Nanobody substitutions against an Amycolatopsis beta/gamma crystallin domain protein

The surface covered by the binder ran across strands and loops, and included a pair of tryptophans, a hydrophobic stretch with accessible backbone, and several acidic side chains. It belonged to a Streptomyces killer toxin-like beta/gamma crystallin domain-containing protein from an unclassified Amycolatopsis.

Target sequence: MSIVIPVGVAEATDIVPCAGRDDFLNITVHPINDSSYEQCFANAGVHSVYNKWGNGGAMWLDKFWTGNNRVQWYGDGRWQPENPVDKWVLFSFPGHPGGVRIEQIRIL

Starting nanobody (120 residues, numbered sequentially): QVKLQQSGGGLVQPGGSLRLSCAASESISYGTAMGWYRQAPGNQRELVATIGFRGYPNYADSVKGRFTISRDNAKNTVYLQMNNLEPGDTAVYYCNLKLGATDGDPPDYWGQGTQVTVSS

The predicted pose of the binder on its target:
């Protein structure tokens, strides 16, 4: 499945080391049949979430911490939640133990 | 429902120190964020400091190096140590607790507020 990405969007250089900081957006994600890992973002914009192995497989969002950011994720064909998640929130998916589908995450 | 009880405000001379405390009525879990906000008359409530799910402190630029936030999960309490106080720090200080979310924004809980006055 090809993901249509606008020109100049979602470059891997937007990822920052988490470094134990709580002011960054911190997402916990996993590819299918693999261990979860953390990835952090500091800048406004749309960021692609893809398998760091380069296999093009689906990515699953387990939880995220918004830090100093307002956040939406794109999965299952829509940006969600409709009303962005506020700063300083840990958002989780207890009804989805395997996480939810994610393709992109947005800092507003 | 969570109640937040604040203590520790008062009147202090410039350069002085105060320590604010905020005790939660229920256990503070790993997934919660706590913080301190302040509001001077005629102004909007502004962030002073937060301490997030990993315990890393974050500060407004105006207080960096002077204020220290900390939490004691065994006592369900967050603290704000305020050093080198300036007249511009005069405000009502509010403790905030934000629970983790699973659907939409989580409820905020606020302490009752405590007055801090910095004047000679």

Initially, binder A33, T50, N58 and K98 gathered around target W88, while binder A33 and F53 lay against target W65. CDR2 hydrogen-bonded to target D22, and binder R54 and K98 formed salt bridges with target E38 and D86, respectively. In CDR3, A101 paired its backbone with that of target L90 and S92.

All structures and binding effects here were computed, and experiments might disagree. Each step was compared with the template, the best design up to that point.

1. F to W at position 53 was predicted to strengthen binding. This CDR2 phenylalanine had rested on target W65, and the larger indole kept that contact while reaching target K63 and L90, probably burying more nonpolar surface. Binder D105 also came against target D86, despite their like charges. This variant became the template.

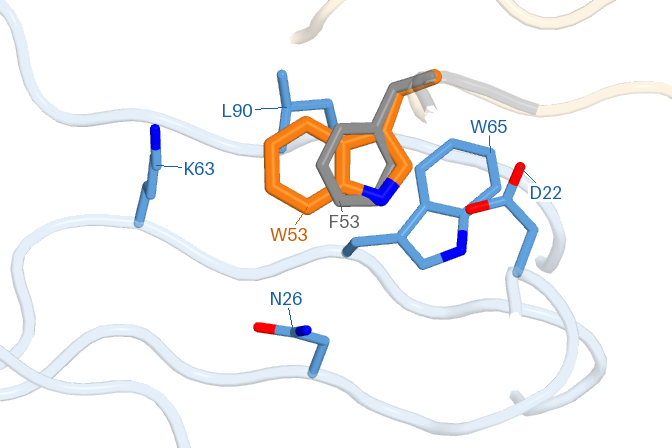
F to W at position 53, with the old side chain gray, the new one orange, and target residues including K63, W65 and L90 blue. These views use one predicted model apiece and draw its polar contacts as dashes; the discussion ignores those that don't recur across predictions.

2. L to R at position 99 was predicted to weaken binding, and leucine stayed. Neither side chain made steady target contact from this CDR3 position. However, binder W53 lost target K63 and binder D105 lost a hydrogen bond to the backbone of target D86, suggesting an indirect disturbance of the loops.

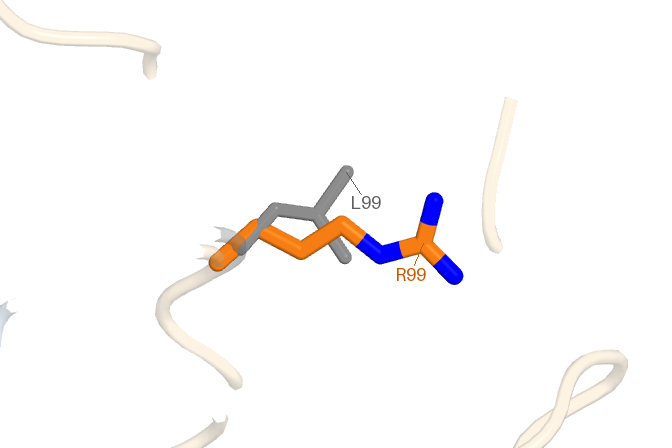
L to R at position 99, with no target residue near enough to draw.

3. With A to D at position 101, predicted binding was much weaker. Besides its backbone pairing, alanine had set its methyl group against target F91. The variant could not be placed reliably, so its contacts were unknown, but a carboxylate would plausibly be costly to bury beside that ring.

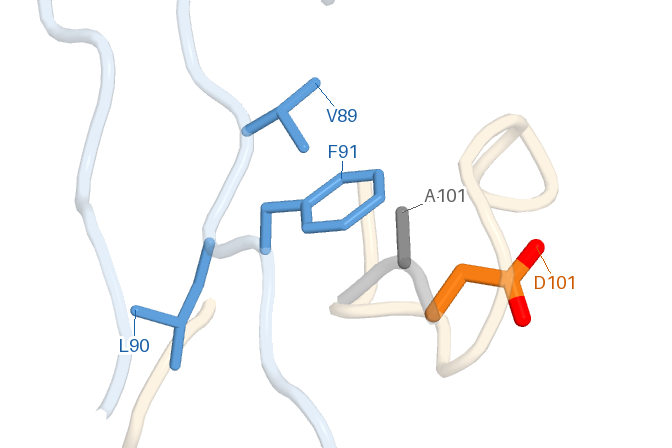
A to D at position 101, beside target V89, L90 and F91.

4. Y to P at position 30, G to V at 52 and G to Q at 55 were together expected to hurt badly. Y30 in CDR1 had hydrogen-bonded to target K63 and touched target L90, while both glycine backbones bonded to target D22. No dependable complex emerged, and no single substitution could be blamed.

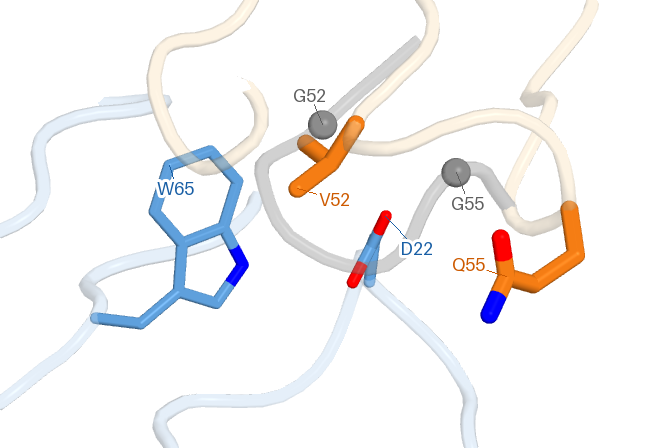
G to V at 52 and G to Q at 55, overlaid on the template's pose near target D22 and W65.

5. W to P at position 53 was predicted to be severely damaging, and the binder's placement became uncertain. Proline removed the indole that had spanned target K63, W65 and L90, and its restricted backbone may also have reshaped CDR2.

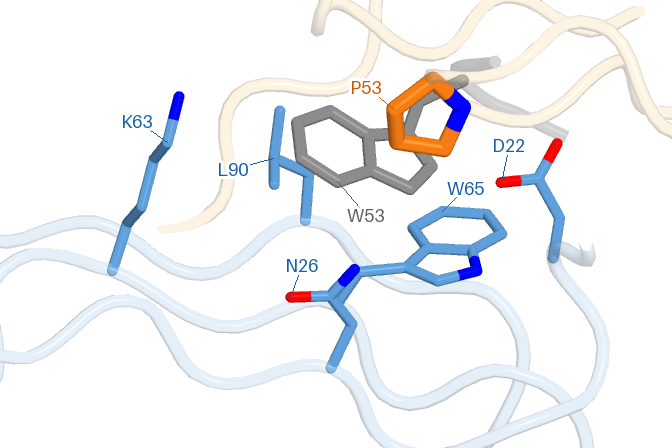
W to P at position 53, facing target K63, W65 and L90.

6. A to G at position 101 was predicted to weaken binding greatly, leaving no trustworthy bound arrangement. Glycine could in principle still pair with the backbone of target L90 and S92. The likely costs were therefore the missing methyl against target F91 and a more flexible loop.

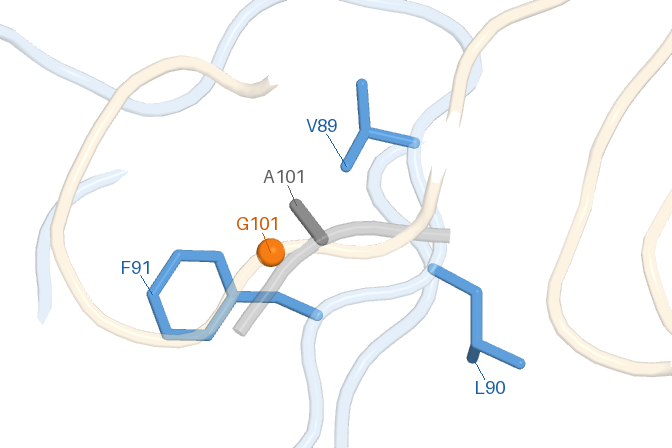
A to G at position 101, with target V89, L90 and F91.

7. After A to V at position 33, K to T at 98 and D to S at 105, predicted binding was far weaker. In the template, A33 had touched target W65 and W88, K98 target D86 and W88, and D105 target V85 and D86. Crowding at the tryptophans or loss of the lysine's salt bridge could have contributed, but there was no reliable structure to check.

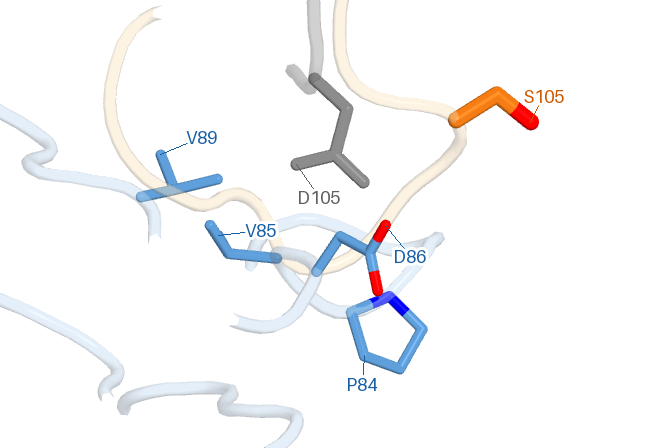
D to S at position 105, superposed on the template's pose by target P84, V85, D86 and V89.

8. T to L at position 50, G to L at 52 and A to G at 101 were predicted to be very damaging, with no clear docking position. T50 had leaned on target W88, and the G52 backbone had bonded to target D22. Glycine at 101 had been costly alone in step 6, so the effect of the leucines remained unknown.

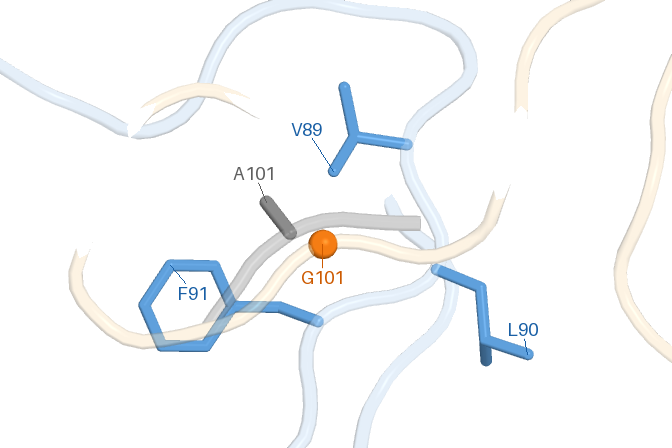
A to G at position 101, next to target V89, L90 and F91.

9. With Y to H at position 56, G to E at 100 and D to S at 105, predicted binding was stronger. Where glycine had only grazed target L90, E100 lay against target L90 and S92 and hydrogen-bonded to the latter. S105 gave up the aspartate's contacts, including its presumably repulsive approach to target D86. H56 still touched target D22 but not R21, and CDR2 lost backbone hydrogen bonds to that aspartate from positions 52, 55 and 56, along with R54's packing against it. The CDR3 changes may have outweighed these losses, though none was tested alone. All three substitutions were carried forward.

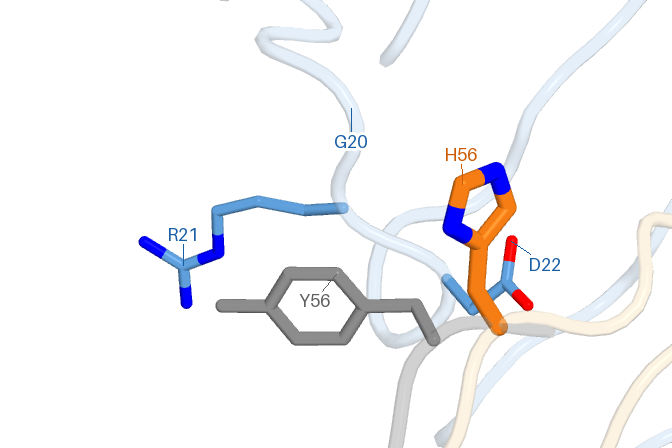
Y to H at position 56, near target G20, R21 and D22.

10. A to G at position 101, G to P at 104 and P to R at 106 were predicted to weaken binding sharply. G101 kept the backbone pairing but lost target F91, R106 lost proline's contact with target V89, and binder W53 lost target K63. P104 now nestled against target P81, V85 and F91, and binder K98 bridged to target D86, apparently without compensating.

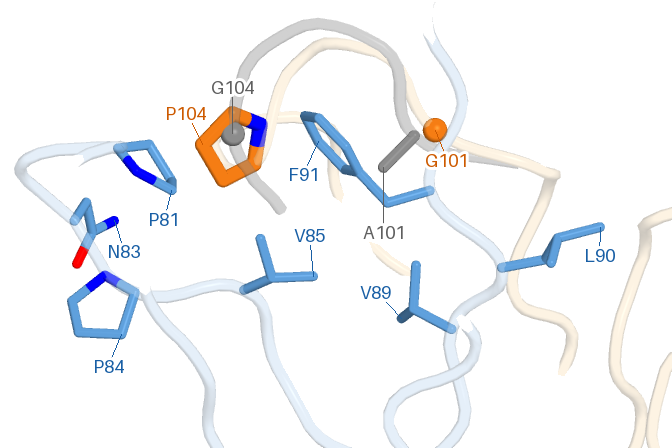
A to G at 101 and G to P at 104, among target P81, V85, V89 and F91.

11. G to N at position 52 was expected to hurt greatly. Glycine had only brushed target D22 and W65, whereas asparagine hydrogen-bonded to the first and pressed on the second. Binder K98 also gained a salt bridge to target D86, but binder W53 lost target K63, and E100 its packing against target S92. These contacts did not explain so large a penalty; perhaps a side chain here strained CDR2.

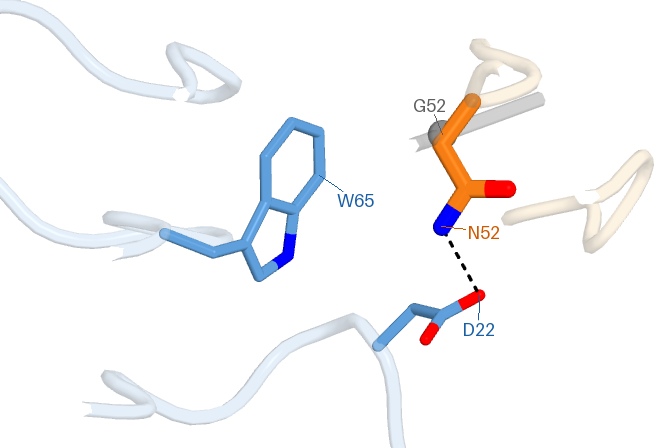
G to N at position 52, beside target D22 and W65.

12. For G to N at position 52, R to S at 54 and S to P at 105, predicted binding was much weaker, and the bound geometry was unresolved. Serine could not replace the salt bridge from R54 to target E38, while S105 had no steady contact to lose. Given step 11, the asparagine alone might have sufficed.

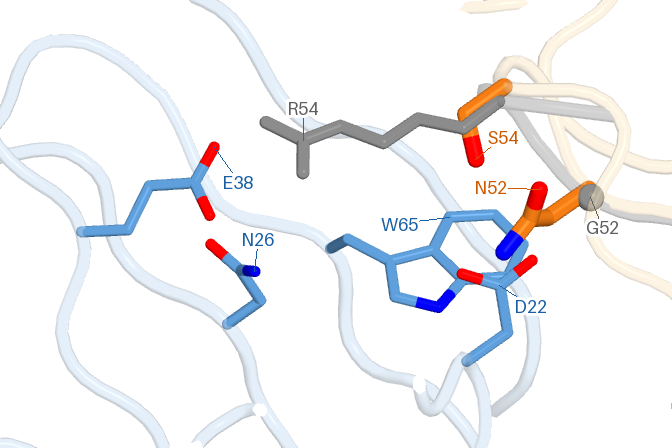
R to S at 54 and G to N at 52, laid onto the template's pose with target D22, E38 and W65.

13. W to P at position 53, now on the step 9 template, was predicted to weaken binding. This time the complex could be modelled: proline touched target W65 but not K63 or L90, while binder R54 regained contact with target D22. The penalty was milder than in step 5, yet again suggested that the indole's breadth mattered.

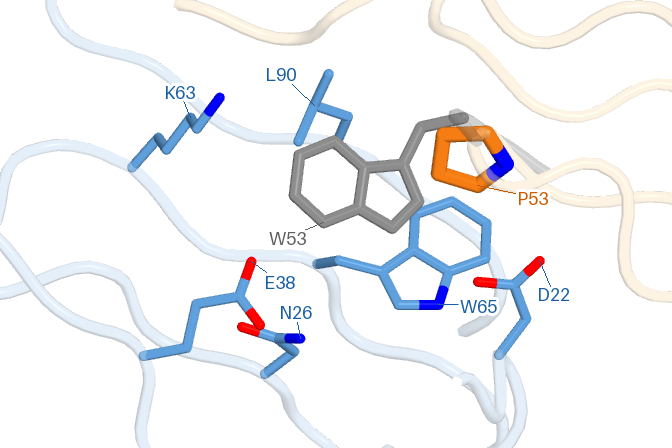
W to P at position 53, with target D22, K63, W65 and L90.

14. K to R at position 98 was predicted to be tolerated, with binding about unchanged. Lysine had lain along target W88; arginine instead formed a salt bridge with target D86, bonded to the backbone of target K87 and touched target V89. Binder G55 also recovered its hydrogen bond to target D22. These contacts brought no clear benefit, and lysine stayed.

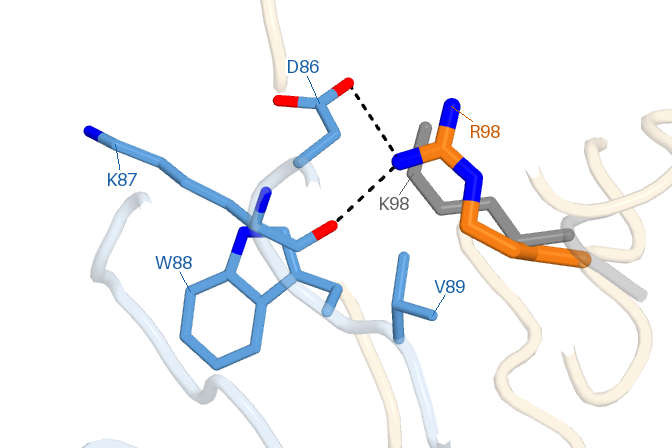
K to R at position 98, alongside target D86, K87, W88 and V89.

15. G to S at position 31 left predicted binding essentially the same. Either residue only skimmed target L90 from CDR1, consistent with a peripheral position. Binder K98 gained the salt bridge to target D86, but the template was not replaced.

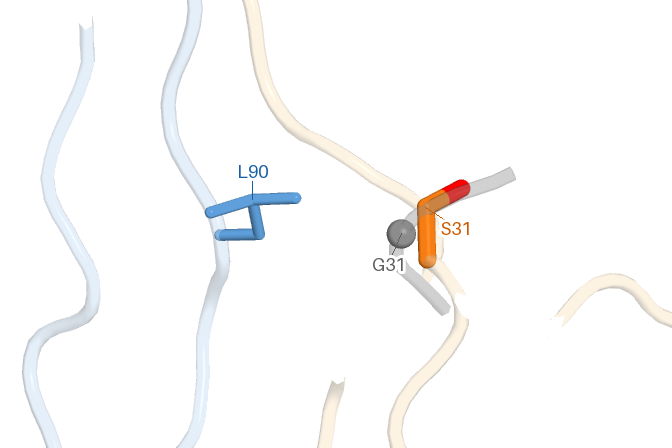
G to S at position 31, near target L90.

16. G to P at position 52 was predicted to be highly damaging, and no credible placement was found. Glycine made only marginal contact with target D22 and W65, so its value probably lay in its small size or backbone freedom, both of which proline removed.

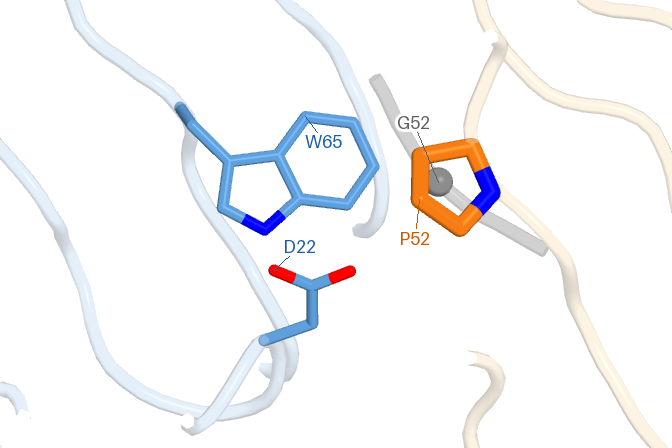
G to P at position 52, overlaid on the template's pose beside target D22 and W65.

17. K to N at position 98, T to D at 102 and D to T at 103 were expected to hurt severely. K98 had contacted target W88 and T102 target P94, while D103 scarcely reached target F91. The new residues at 98 and 102 may have suited those rings poorly, but the complex was too uncertain to tell.

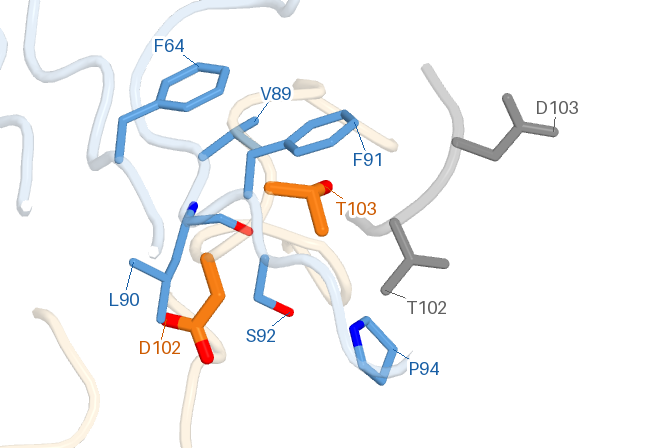
T to D at 102 and D to T at 103, superposed on the template's pose near target F91, S92 and P94.

18. D to E at position 108 was predicted to be advantageous. Neither acid made steady contact with the target, so the contacts offered no explanation; the longer side chain may have influenced the conformation of CDR3. The substitution was kept in the template.

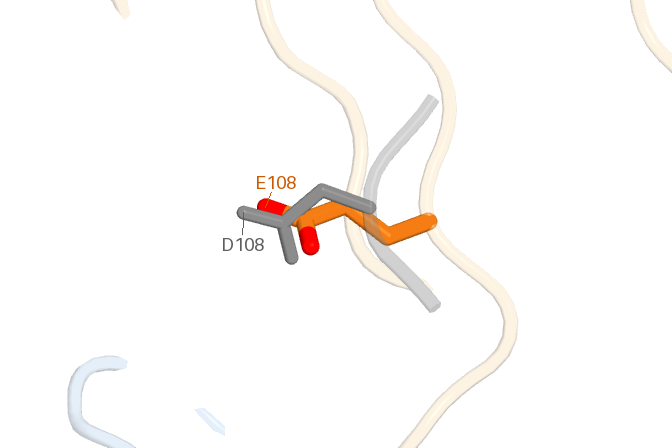
D to E at position 108, with no target residue within drawing distance.

19. With W to D at position 53, A to P at 101 and G to W at 104, predicted binding was far weaker, and the binder had no well-defined seat. Aspartate removed the indole from target K63, W65 and L90, proline lacked the amide hydrogen used in backbone pairing, and tryptophan added bulk where glycine had just reached target F91. Any of these could have contributed.

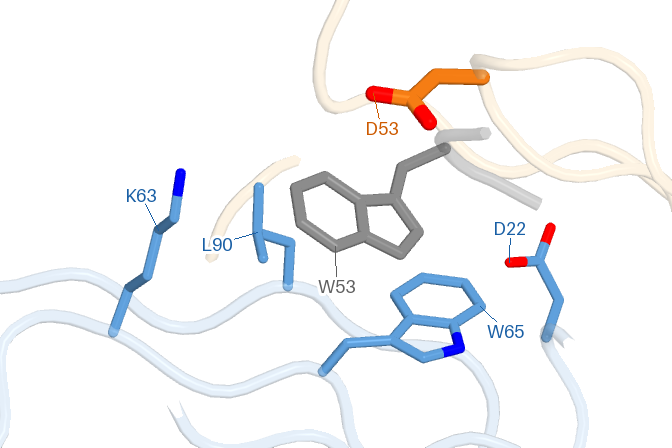
W to D at position 53, laid onto the template's pose with target D22, K63, W65 and L90.

The best design overall came from step 18 and carried W53, H56, E100, S105 and E108. Its predicted binding was far stronger than that of the starting nanobody, although the modelled interface was only moderately confident.

Final sequence: QVKLQQSGGGLVQPGGSLRLSCAASESISYGTAMGWYRQAPGNQRELVATIGWRGHPNYADSVKGRFTISRDNAKNTVYLQMNNLEPGDTAVYYCNLKLEATDGSPPEYWGQGTQVTVSS

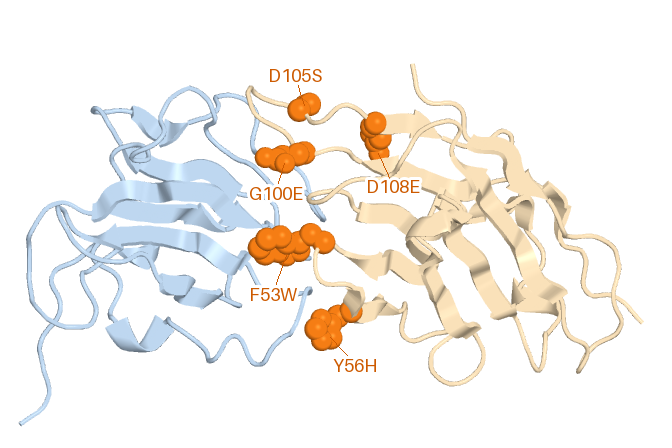
The final complex, with the target pale blue, the binder pale orange and the side chains that differ from the start as orange spheres.

The predictions favored a binder that covered target W65 and W88 and paired with the backbone of target L90 and S92. The clearest preferences were a broad aromatic at binder position 53, spanning target K63, W65 and L90; alanine at 101, against target F91; and glycine at 52. Binder A33, L47, T50 and N58 surrounded target W88, R54 met target E38, and T102 and P106 touched target P94 and V89, although none of these was varied alone. Position 98 accepted either lysine or arginine.

Histidine at 56, which finally lay against target G20 and D22, glutamate at 100 by target S92, and neutral serine at 105 were favored as a group. Glutamate at 108 was favored without an evident structural reason. The predictions argued against proline at 52 or 53, asparagine at 52, glycine or aspartate at 101, and arginine at 99, and against assuming that added contacts alone would improve a design.